Q: The target is a histidine phosphatase family protein from Acidisoma, and the stretch shown may be only one domain of it. Target sequence: MNKKISILHYSLVRHPAVSGGAGRCYGQLDLRLAAPKRDIPLLVSQLAPMRGAVIHTSPLHRCRLVAEALAADWGDAAQIDDRLIEMNFGTWEGLSWDDVPRHALDAWAADLHGFTPPQGESGNQLIARVSAFWAEIKAEGGRHVIITHGGPLKVLTALAEGQPVDLSRPPPSKGAVIHGTQSLSRD
The binder is a 68-residue minibinder made of three helices. Starting binder sequence: MKTIEEEIKEVYLRLKKMYEKMGTVDKKEYEELKKKFDKYSKELSMDLQIQTLIFIVKVQKVIEELEQ
How does this starting design sit on the target?

A: Mostly through helix 3. Binder M46 lies against target C25, Y26 and F89, while Q49, I50 and L53 gather around target W97, with I50 and I54 also reaching W108. D47 forms salt bridges with target R14 and K174. Further along, V57 covers D106 and A109, K58 hydrogen-bonds to the backbone of A109, and Q60 hydrogen-bonds to R102. Helix 1 adds Y12, which touches P170 and hydrogen-bonds to the backbone of S168. All of this is modelled: the structures and the binding outcomes alike are computational estimates, and none has been measured in a laboratory.

Q: Take K42→L + K58→M + Q60→L, made on that starting design, the first incumbent. K42 is on helix 2, near target A22, G23 and D98; the other two are on helix 3. What does the prediction say?

A: This mutant scores far below the incumbent, which stays in place. Before the change, K58 and Q60 each supply a hydrogen bond, to the A109 backbone and to R102, while K42 makes only light contact. Afterwards the model settles on no reliable placement, so no new contacts can be read. All three substitutions swap a polar side chain for an oily one, and losing those polar partners probably hurts, though the trio cannot be separated.

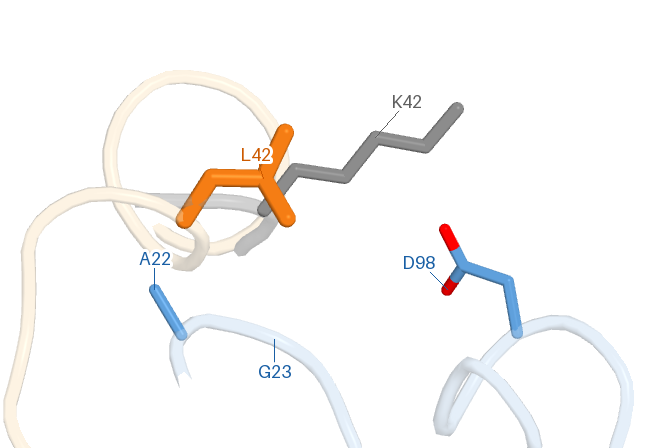
Close-up of K42→L beside target residues A22, G23 and D98, with the old side chain gray, the new one orange and the target blue. Dashes in these pictures mark polar contacts in a single prediction; the text counts only contacts that most of the models share.

Q: Now Y19→F + M46→N + Q49→F, on the same incumbent. Y19 is on helix 1 and has no steady contact with the target; M46 and Q49 are on helix 3, close to W97. How does it fare?

A: It comes out far ahead in the prediction and becomes the incumbent. N46 gives up M46's contacts with C25, Y26 and F89, but hydrogen-bonds to the backbone of G21 and R24 and to W97, which it also touches. F49 lies against W97 and L105. Elsewhere, D38 gains a salt bridge with R102 and S41 a hydrogen bond to D98, while Y12 loses P170. A plausible reading is that a small polar side chain suits the G21–R24 loop and an aromatic one suits W97, but the gain belongs to the set, and F19 still touches nothing steadily.

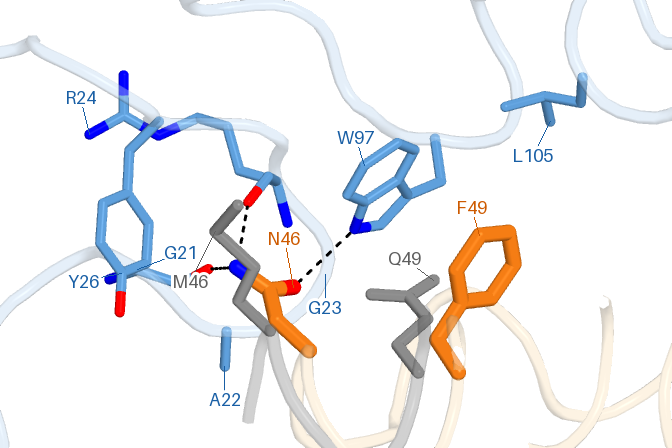
Close-up of M46→N and Q49→F with target residues G21, A22, G23, R24, Y26, W97 and L105.

Q: What about N46→P + F49→Q + I56→L on this new incumbent? I56, also on helix 3, only grazes target R102.

A: Predicted affinity is far lower, and the incumbent holds. The old N46 hydrogen bonds and the F49 contacts with W97 and L105 have no dependable replacement, because the model finds no firm pose for this mutant. Proline's side chain cannot hydrogen-bond as asparagine's does, which may be part of the trouble. Which substitution matters most stays open.

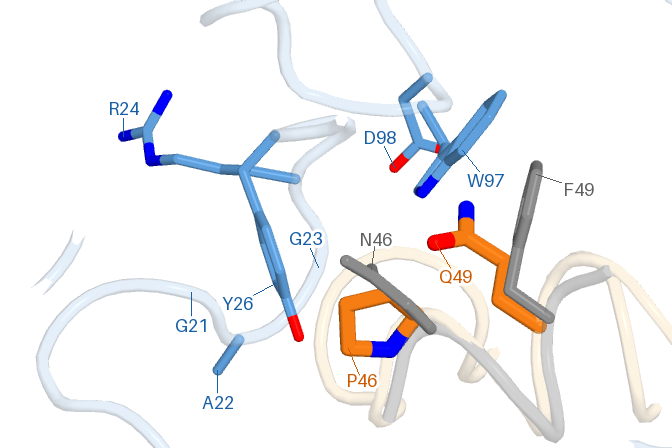
Close-up of N46→P and F49→Q with target residues G21, A22, G23, R24, Y26, W97 and D98.

Q: And Y12→M + N46→Y + F49→L? In the incumbent, Y12 on helix 1 has no steady contact with the target.

A: The mutant scores far below the incumbent, which is kept. Its predicted placement is again too uncertain to give contacts. Tyrosine is polar at its tip but much larger than asparagine, so it may not fit where N46 meets the G21 and R24 backbone. Leucine at 49 is oily but not aromatic; whether that contributes here cannot be told from the combined result.

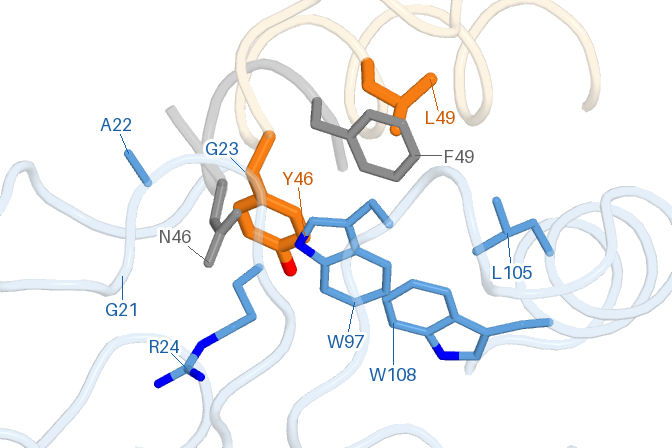
Close-up of N46→Y and F49→L with target residues G21, A22, G23, R24, W97, L105 and W108.

Q: Consider Y12→W + L44→V + I54→R. L44 is in the loop before helix 3, where its backbone hydrogen-bonds with the backbone of target G23; I54 on helix 3 rests against target L112 and S168.

A: This combination is predicted to impair binding severely, so the incumbent is unchanged. No trustworthy pose emerges, and the fate of the L44 and I54 contacts is unknown. The likeliest problem is R54, which puts a long, charged side chain where an oily one meets L112. That remains an inference, since three positions change together.

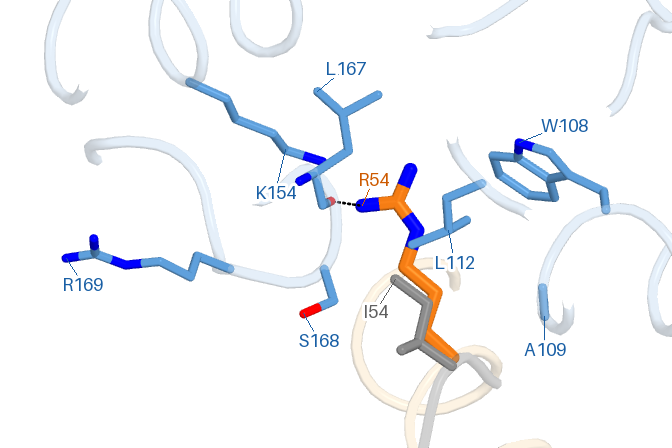
Close-up of I54→R with target residues W108, A109, L112, K154, L167, S168 and R169.

Q: Next, F37→T + N46→I + D47→E. F37, on helix 2, lies loosely near target R102; D47 holds a salt bridge with target R14.

A: It falls far behind in the prediction and is not carried forward. I46 still touches W97 but loses every hydrogen bond N46 made. E47 swaps the salt bridge with R14 for contacts with P170 and P171, and T37 stays as loosely placed as F37. The whole binder also shifts: K42 picks up W97, L105 and a backbone hydrogen bond to D98, while F49 and I50 lose W97. Lost polar pairing at 46 and 47 is a reasonable explanation, though the shift blurs it.

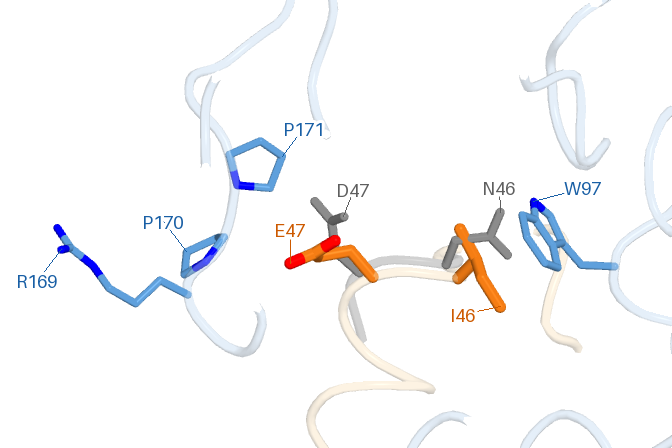
Close-up of N46→I and D47→E, the old binder laid onto the new pose, with target residues W97, R169, P170 and P171.

Q: Does D47→S, by itself, tell us more about that position?

A: Yes: this single substitution alone drops the mutant far below the incumbent, which stays. D47's salt bridge with R14 disappears, and S47 finds no steady partner on the target. Serine is polar but uncharged, so the likely cost is the lost attraction between opposite charges.

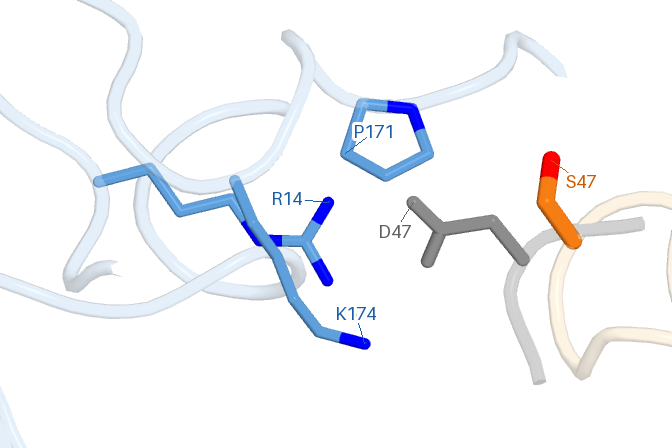
Close-up of D47→S with target residues R14, P171 and K174.

Q: Just before it in the chain, in the loop leading into helix 3, S45 has no steady contact with the target. What does S45→D do?

A: It scores above the incumbent, by a plain margin, and replaces it. D45 forms a salt bridge with target K174, and D47, still paired with R14, gains one with K174 too. A negative charge beside a positive lysine is the natural explanation, and here a single substitution carries the whole gain.

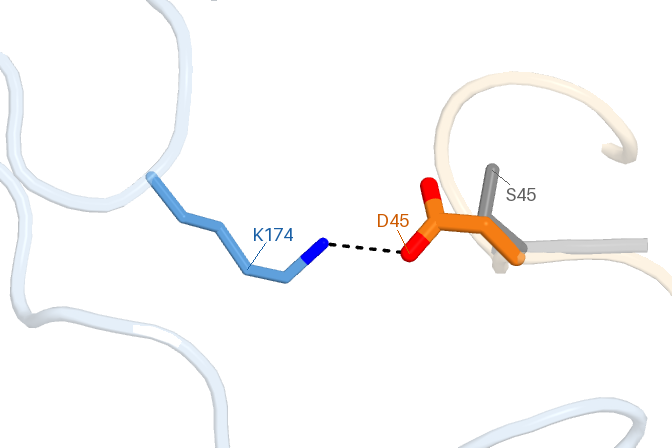
Close-up of S45→D with target residue K174.

Q: Then D45→E + D47→E + K58→E on the improved incumbent. Both aspartates become glutamates, and K58, now only lightly touching target S168, reverses its charge.

A: Predicted affinity is far lower, and the incumbent survives. The salt bridges with R14 and K174 can no longer be traced, as the model offers no convincing pose. Glutamate keeps the charge of aspartate but is longer, so the fit near R14 and K174 may depend on length as well as charge. K58→E changes at the same time, so the blame is shared.

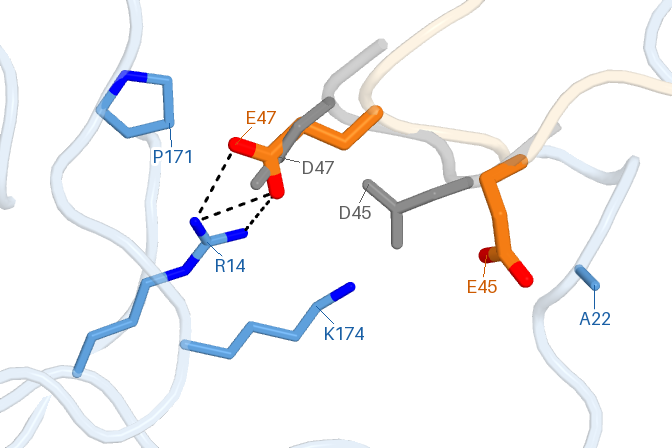
Close-up of D47→E and D45→E with target residues R14, A22, P171 and K174.

Q: What of V62→T, late in helix 3, where the side chain has no steady contact with the target?

A: The prediction puts it level with the incumbent, so nothing is carried forward. T62 touches the target no more than V62 does. The neighboring K61 loses its contact with A110 and its hydrogen bond to that residue's backbone, yet the score hardly moves, which suggests those contacts contribute little.

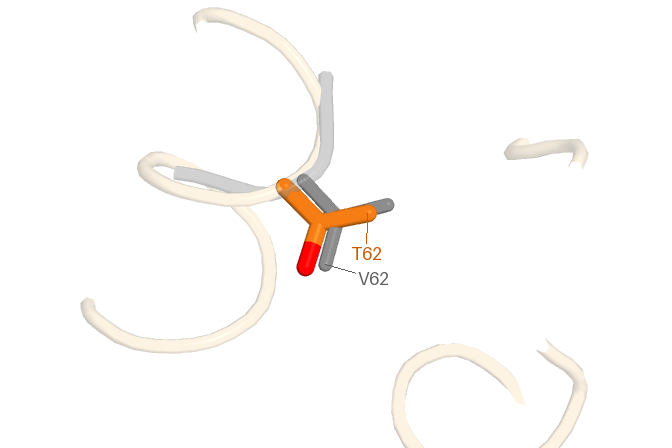
Close-up of V62→T, with no target residue near enough to be drawn.

Q: Try L44→N + F49→L + I54→M. In the incumbent, L44 keeps its backbone hydrogen bond with G23, F49 lies on W97, and I54 meets L112 and S168.

A: This mutant comes out far behind, and the incumbent stands. L49 still touches W97, and M54 even spreads over W108, A109 and L112, but N44 keeps only a loose contact with A22 and G23. The pose moves, costing D38 its salt bridge with R102, S41 its hydrogen bond to D98 and N46 its contact with W97. The loss of those polar links fits the drop; which substitution sets off the shift is unclear.

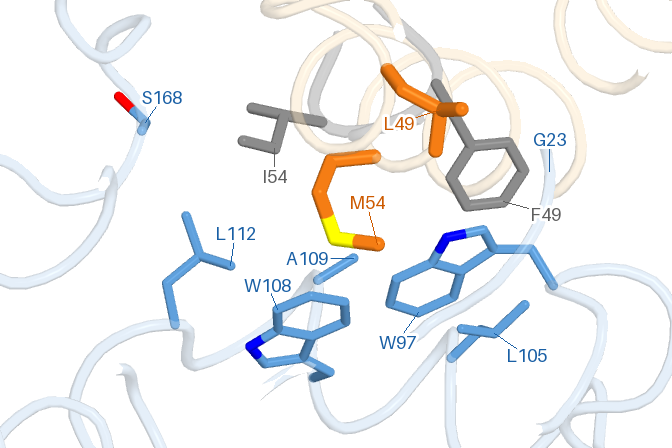
Close-up of I54→M and F49→L with target residues G23, W97, L105, W108, A109, L112 and S168.

Q: And S41→E + N46→K + L53→S? S41 on helix 2 hydrogen-bonds to target D98, and L53 on helix 3 sits against L105, W108 and A109.

A: It is predicted to impair binding badly, and the incumbent remains. With no settled pose, the new side chains' contacts are unknown. E41 would bring a negative charge near the negative D98, a probable source of repulsion. The other two substitutions also disturb contacting residues, so the share of each is undetermined.

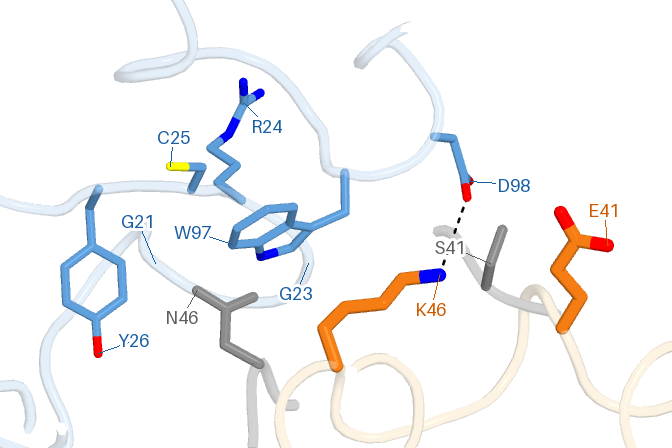
Close-up of N46→K and S41→E with target residues G21, G23, R24, C25, Y26, W97 and D98.

Q: How about D38→L + I50→V + K61→L? D38 on helix 2 pairs with target R102, I50 lies between W97 and W108, and K61 reaches A110.

A: The score lands far below the incumbent's, so the design does not change. L38 has no steady contact, V50 keeps W97 but loses W108, and L61 merely grazes A110. S41, L44 and N46 also lose hydrogen bonds to D98, G23 and the R24 backbone. An uncharged leucine cannot pair with R102, which may well matter, but the three changes are not separated.

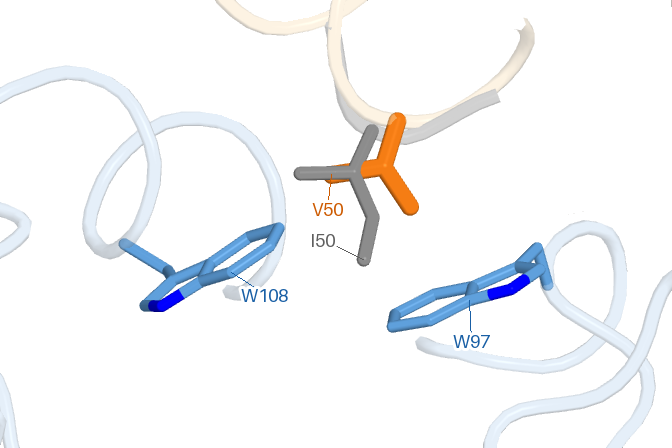
Close-up of I50→V with target residues W97 and W108.

Q: Here are three positions without steady target contact: V11→E on helix 1, with V59→A + E64→K on helix 3.

A: Together they come out plainly ahead in the prediction and form the new incumbent. None of the new side chains gains a steady contact, and K61 again loses A110. The contacts therefore do not explain the gain, and no one of the three can be credited.

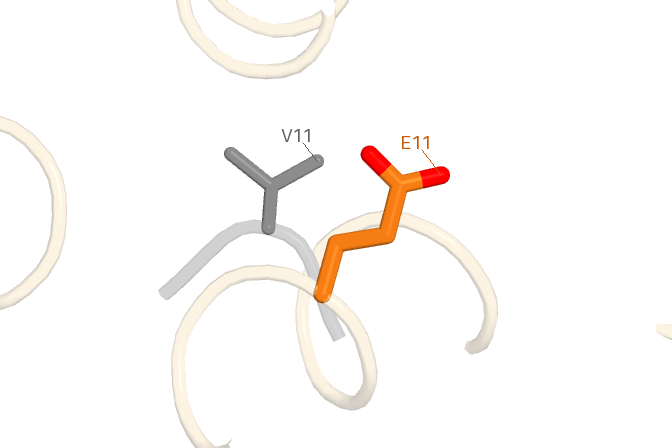
Close-up of V11→E, with no target residue near enough to be drawn.

Q: On helix 1, K16 lightly touches target P170. What follows from K16→V?

A: Essentially no change in predicted affinity, and the incumbent is retained. V16 loses that faint contact with P170, which seems to have contributed little.

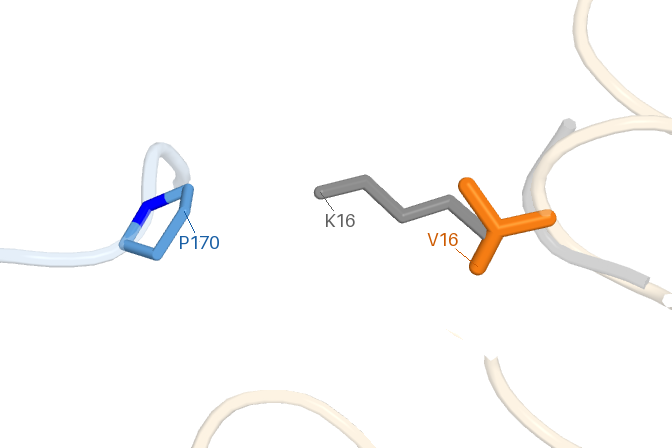
Close-up of K16→V with target residue P170.

Q: And L53→D alone, at the spot facing L105, W108 and A109?

A: Predicted affinity falls far below the incumbent's, which is kept. D53 forms a salt bridge with R102, but L53's three contacts vanish, D38 loses its own pairing with R102, and V57 lets go of D106. A charged side chain is probably a poor substitute for an oily one here, even with a new salt bridge.

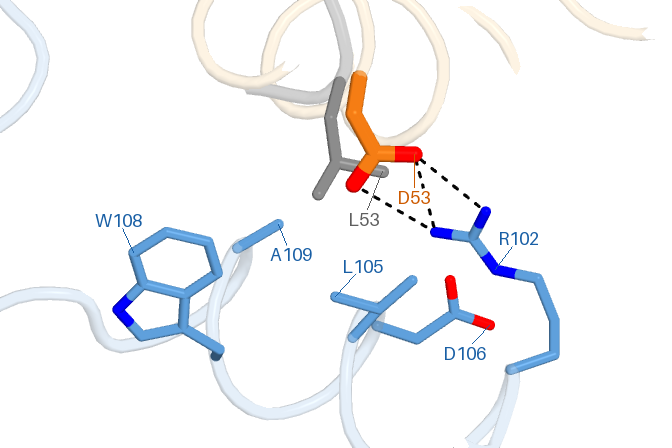
Close-up of L53→D with target residues R102, L105, D106, W108 and A109.

Q: So which design stands at the end?

A: The one carrying Y19→F, M46→N, Q49→F, S45→D, V11→E, V59→A and E64→K, which scores far above the starting design, with a confidently modelled interface. Its sequence: MKTIEEEIKEEYLRLKKMFEKMGTVDKKEYEELKKKFDKYSKELDNDLFIQTLIFIVKAQKVIKELEQ

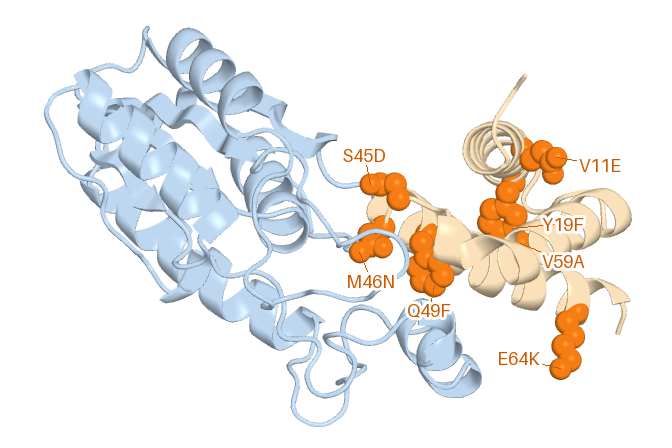
The whole final complex, with the target pale blue, the binder pale orange and the side chains that differ from the start shown as orange spheres.

Q: What, then, does this target want from a binder?

A: The predictions favor negative charge opposite R14 and K174. Aspartate at 47 has the firmest support, since serine alone there is very costly; aspartate at 45 helps by itself. Glutamate appears at these positions only in losing combinations, so its length is a suspicion, not a verdict.

Around W97, W108 and L105, they favor oily side chains. L53 is the clearest case, because aspartate alone fails badly. I50 and I54 fit the same pattern, and F49 arrives with a large gain, but their replacements are tested only in company.

By the G21–R24 loop, a small polar residue looks best: N46 arrives in that same gain, and proline, tyrosine, isoleucine and lysine all appear in mutants that lose heavily, never alone. On helix 2, D38 facing R102 and S41 facing D98 seem worth keeping, with the same caution.

What to avoid, then, is removing the charge at 47, placing a charge at 53, or setting a negative side chain near D98. Positions 16 and 62 tolerate change, and the joint gain from 11, 59 and 64 shows that residues away from the contacts can still shift a prediction, for reasons the contacts leave open.